A glutamate, set in a loop between two alanines, stands out on a surface rich in threonine and alanine. That surface belongs to the target, a bacterial Ig-like domain-containing protein from Magnetococcus, and the binder is a nanobody.

The target sequence, possibly a single domain of the protein: MSNCIDGTLGVNFTKRASRPDFQLGHTVRGNENTLWIYVLAAEAVATGSCTVNTTTYALTDAAGNHTAEAAFAAGEYGWVKQSAGLTV

The starting nanobody: QVQLVESGGGSVQPGESLRLSCQASGRDSFLFAMAWYRQAPGKQRELVARIWYSGRAEYGDSAWGRFTISRDNTRNTVYLQMTSLNVEDTAVYYCNGKAFEGSSYYREVDYWGRGTQVTVSS

All structures and outcomes here are computed, so they are plausible predictions that no measurement has confirmed. Residues are numbered sequentially along each chain, without an antibody numbering scheme. Each design is made from, and compared with, the best so far, called the incumbent.

The first design, R56K/Y106L, is predicted to bind better than the starting nanobody, which has no reliable placement on the target. In CDR2, K56 forms a salt bridge with target E43, while L106 in CDR3 rests against target L24 and L40. Charge pairing and hydrophobic contact could both contribute, and the design becomes the incumbent.

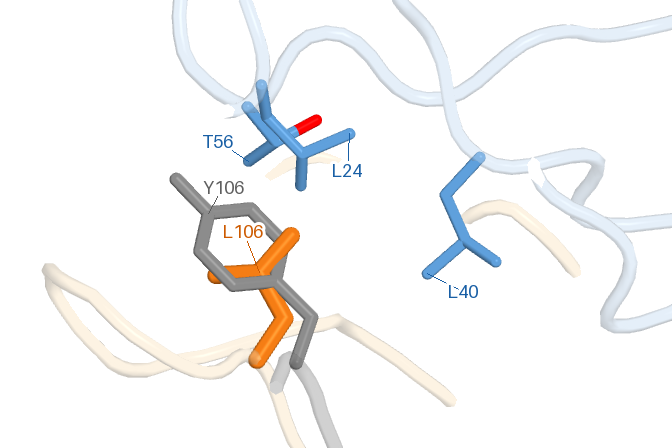
Y106L is shown near target L24, L40 and T56, with the old side chain gray, the new one orange and target residues blue. Each close-up shows one of several predicted models, with close polar atoms joined by dashes; a bond that most other predictions lack is treated as absent in the text.

S29D/A99E/S103V is strongly disfavored by the calculation. None of the replaced residues touches the target consistently, yet the mutant loses its defined binding position. Lost contacts do not explain this result, and the incumbent stays.

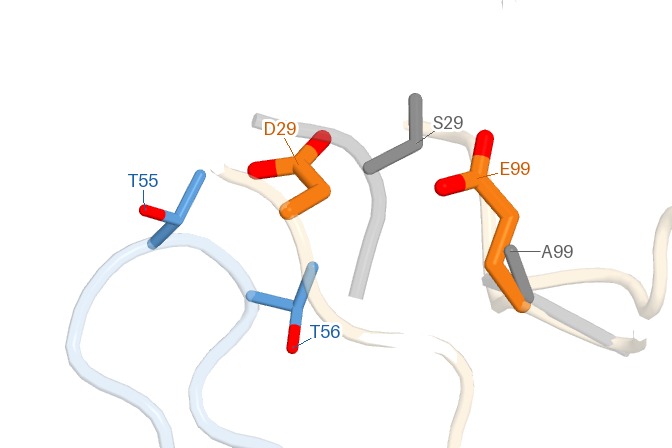
S29D and A99E are overlaid on the incumbent's pose, near target T55 and T56.

S29D/A99E/L106P is predicted to improve binding greatly. Where serine and alanine made no lasting contact, D29 in CDR1 hydrogen-bonds to target N53 and lies against N53 and T55, and E99 in CDR3 hydrogen-bonds to target N53 and T56. Carboxylates are good acceptors for such amide and hydroxyl groups. P106 keeps the leucine's contacts and adds target Y77.

The nanobody also shifts, bringing its F30 against target T51 and V52, with a hydrogen bond from its backbone to N53. The previous design had the same acidic pair, so the difference lies in gaining P106, keeping S103, or both. All three mutations are carried forward.

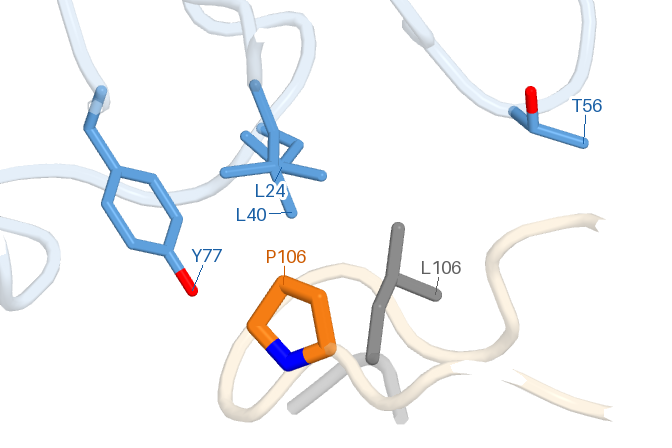
L106P is shown with target L24, L40, T56 and Y77.

F30W/S54D is far inferior by the score and is dropped. In the incumbent, F30 lies across target T51, V52, N53 and T60, while S54 hydrogen-bonds to target E43 and touches D61 and A62. The mutant cannot be placed with confidence. Tryptophan may be too large, and aspartate may be repelled by the acidic E43 and D61.

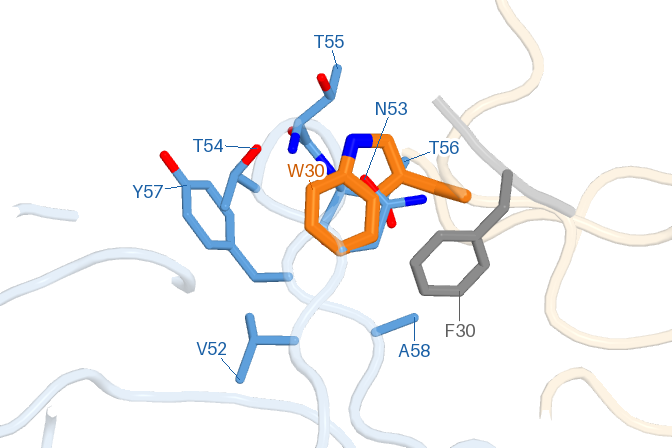
F30W is overlaid on the incumbent's pose, beside target V52 through A58.

F32P/E99S is predicted to bind much worse, and no dependable complex emerges. Proline removes the ring that meets target A42 and A58 and may distort CDR1. Serine is probably too short to reproduce the glutamate's hydrogen bonds to target N53 and T56. Either loss could matter.

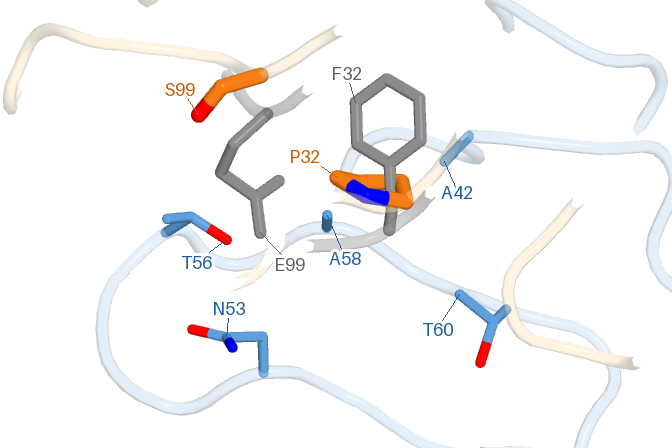
F32P and E99S appear with target A42, N53, T56, A58 and T60.

The calculation favors R27F/S103V, which becomes the incumbent. V103 gives up the serine's hydrogen bond to target Q23, but still touches that residue and keeps the backbone-to-backbone bond with target L24. It adds packing against L24 and Y57, which suit a nonpolar side chain. Binder R27 only grazed target N53 and T56, and F27 has no consistent partner.

Nearby, binder D28 takes over the contact with target T55 from D29, whose hydrogen bonding moves from target N53 to T54. Binder F100 loses touch with target A41. The valine's packing is a plausible source of the gain, though R27F may contribute. S103V also appeared in the disfavored second design, so its effect may depend on context.

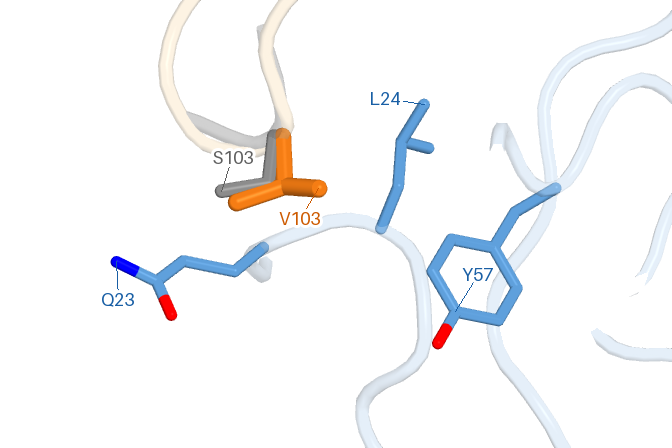
S103V is shown among target Q23, L24 and Y57.

F30N/F32V is predicted to impair binding severely, leaving no well-defined complex. Both CDR1 rings disappear, one from the target patch around T51 and V52, the other from target A42 and A58. The smaller replacements probably cover these surfaces poorly.

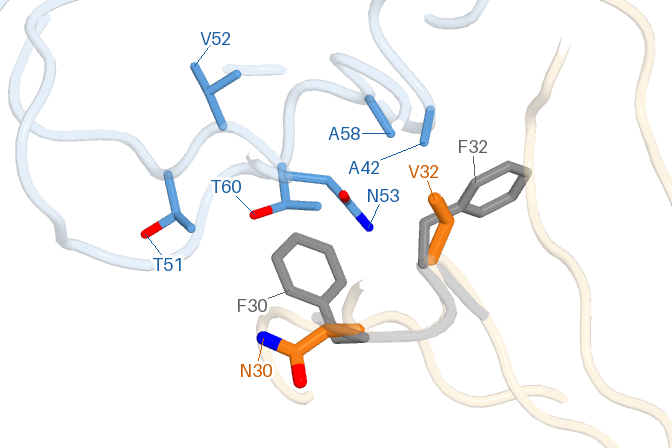
F30N and F32V are overlaid on the incumbent's pose, near target A42, T51, V52 and A58.

D29N/F32L is likewise far inferior by the score, with an uncertain placement. Asparagine removes the charge from a residue that hydrogen-bonds to target T54, and leucine replaces the flat ring over target A42 and A58 with a branched chain. Both mutations look conservative, but the model does not tolerate them together.

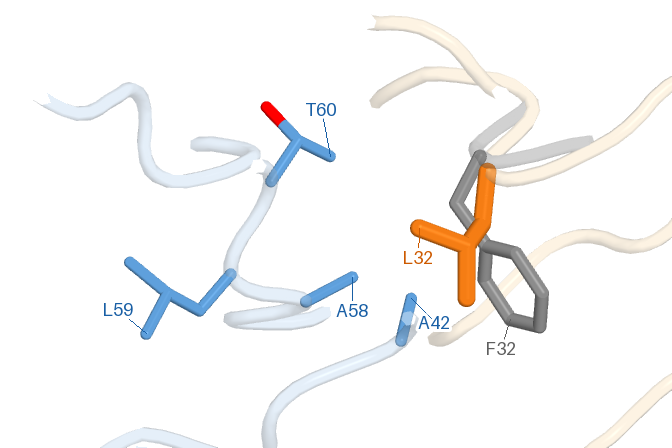
F32L is overlaid on the incumbent's pose, near target A42, A58, L59 and T60.

With F32L/S54T, predicted binding is again much worse, and the nanobody finds no settled position. Threonine keeps the hydroxyl that could bond to target E43, but its methyl group may crowd target D61 and A62. The recurrence of F32L casts suspicion on the leucine without isolating it.

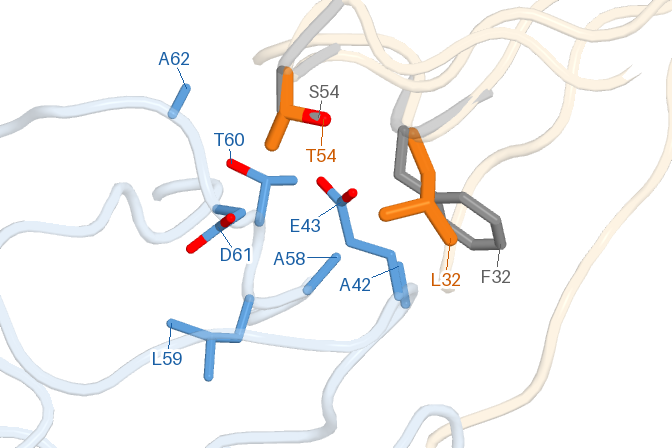
S54T and F32L are overlaid on the incumbent's pose, near target A42, E43, A58 and D61.

K56H/G102F/S104Q is heavily disfavored and yields no trustworthy complex. Histidine, being mostly neutral, is unlikely to preserve the salt bridge to target E43. Phenylalanine adds bulk where glycine just brushed target L24, and glutamine may be too long to keep the serine's hydrogen bond to target Q23.

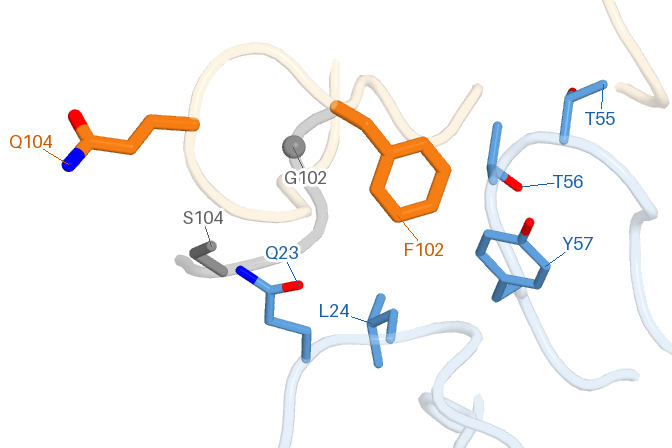
G102F and S104Q are overlaid on the incumbent's pose, near target Q23, L24 and Y57.

W52Y/E99S/V103L is about level by the score, so the incumbent stays. Y52 still lies against target E43 but lacks the tryptophan's hydrogen bond to the backbone of target A42. S99 loses the glutamate's bonds and scarcely reaches target T56, and binder S104 loses its bond to target Q23. L103 keeps the valine's contacts. Either these hydrogen bonds are dispensable or the leucine compensates, and F32P now seems the likelier cause of the earlier F32P/E99S result.

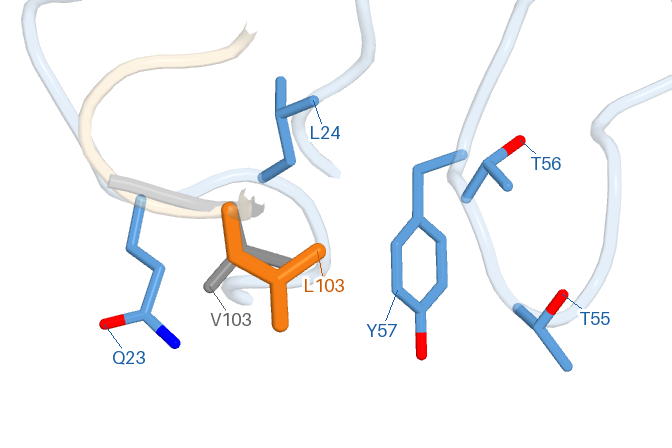
V103L is shown with target Q23, L24, T55, T56 and Y57.

D28E/W52R/V103T leaves predicted binding essentially unchanged and is not adopted. E28 still touches target T55, and R52 reproduces the tryptophan's contacts with target A42 and E43. T103, similar in shape to valine, no longer touches target Q23 but retains the backbone bond and the packing against L24 and Y57. This broad preservation of contacts probably explains the tie.

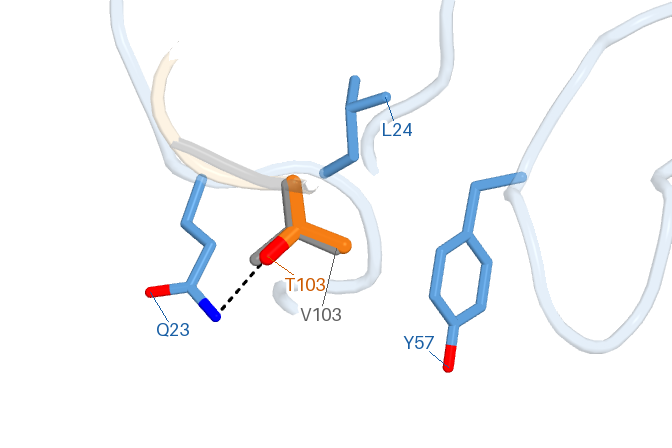
V103T appears beside target Q23, L24 and Y57.

The calculation strongly disfavors D28N/D29S/S54Y and cannot position it reliably. CDR1 loses its negative charges beside target N53, T54 and T55, while a large ring replaces the small serine next to target E43, D61 and A62. Weaker hydrogen bonding, crowding or both may be responsible.

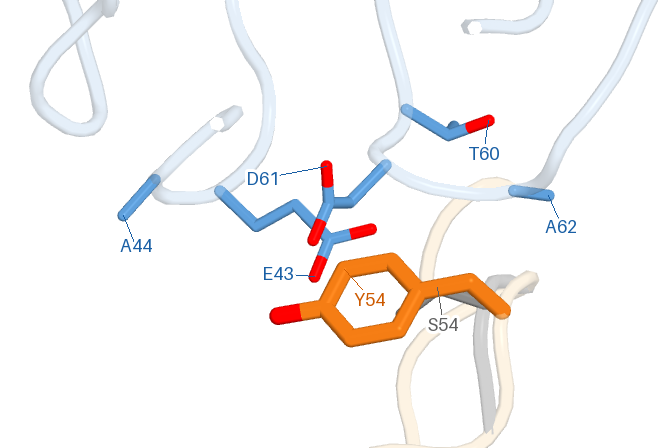
S54Y is overlaid on the incumbent's pose, near target E43, D61 and A62.

F32I/Y53W/S54Y is predicted to bind far worse, again without a clear docking position. It removes the ring over target A42 and A58, enlarges the one against target T60 and A62, and repeats the bulky substitution beside target E43. Each could spoil the fit.

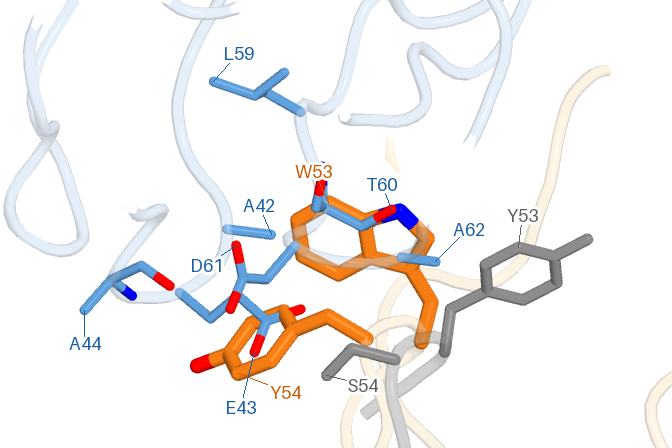
Y53W and S54Y are overlaid on the incumbent's pose, near target E43, T60, D61 and A62.

D29Q/F100M/V103I is far inferior by the score. Here the nanobody docks differently. Whereas F100 covered target L40, A42 and A58, M100 sits against target Q23, L24 and Y57, the valine's former partners. I103 moves to target T54, trading the backbone bond with L24 for one to Y57, and Q29 bonds to target T56 instead of T54. Binder F32 loses target A58, and binder E99 loses its hydrogen bonds. The new contacts apparently do not repay these losses.

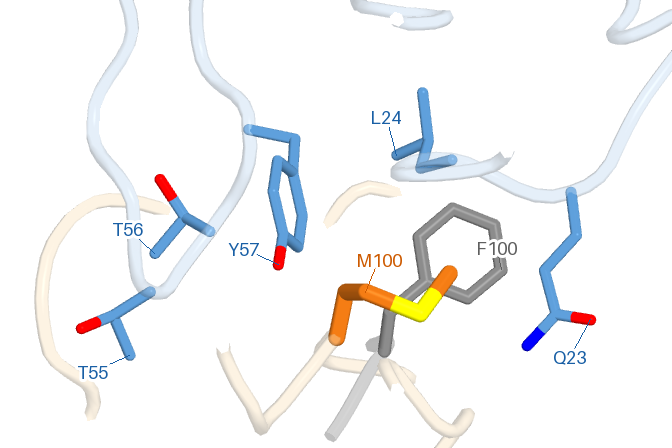
F100M is shown near target Q23, L24 and Y57, with the old binder laid onto the new pose.

D28E/F30Y/V103M is predicted to impair binding sharply, and its placement is unresolved. D28E was tolerated earlier, as were leucine and threonine at binder position 103. Suspicion therefore falls on the hydroxyl of Y30, which may not fit against target T51, V52, N53 and T60, although the methionine cannot be excluded.

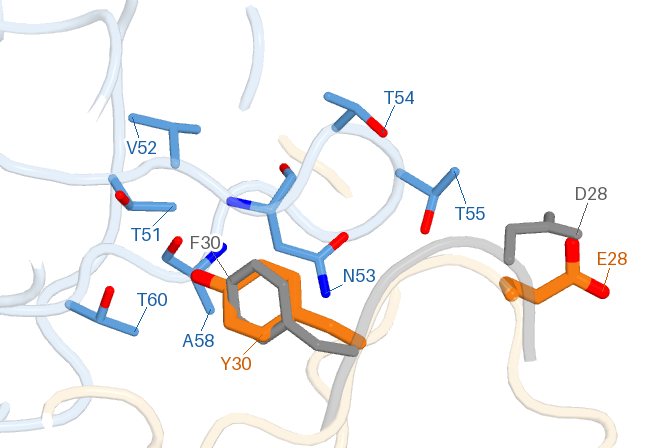
F30Y and D28E are overlaid on the incumbent's pose, near target T51, V52, N53, T55 and T60.

The best design overall is thus the incumbent established by R27F/S103V. It differs from the start by R27F/S29D/R56K/A99E/S103V/Y106P, has a confidently modelled interface and is predicted to bind far better.

Its sequence: QVQLVESGGGSVQPGESLRLSCQASGFDDFLFAMAWYRQAPGKQRELVARIWYSGKAEYGDSAWGRFTISRDNTRNTVYLQMTSLNVEDTAVYYCNGKEFEGVSYPREVDYWGRGTQVTVSS

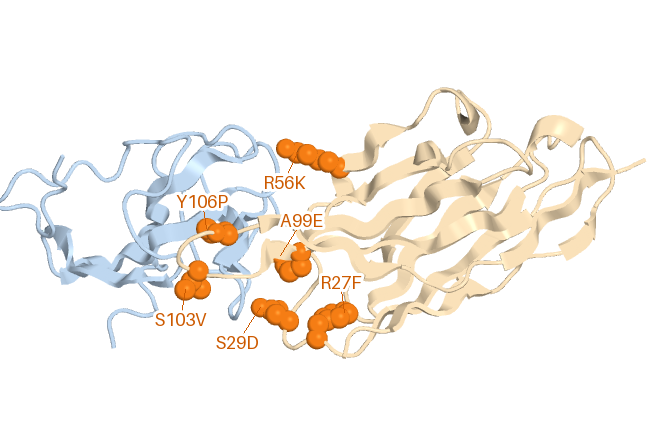
The whole final complex shows the target in pale blue and the binder in pale orange, with side chains that differ from the start as orange spheres.

Against this target, the predictions favor phenylalanines at binder positions 30, 32 and 100, the first over target T51, V52, N53 and T60 and the others around target A42 and A58. They also favor compact CDR3 residues around target L24: proline at 106, and valine, leucine or threonine at 103 with its backbone hydrogen bond intact. The favored polar partners are aspartate at 29 for target T54, and serine at 54 and lysine at 56 for target E43. Binder positions 28, 52 and 99 appear more permissive.

The changes to avoid are replacing those phenylalanines or binder D29, and putting bulk or negative charge at binder position 54. Because every mutation was tested alongside others, these preferences remain inferences from combinations.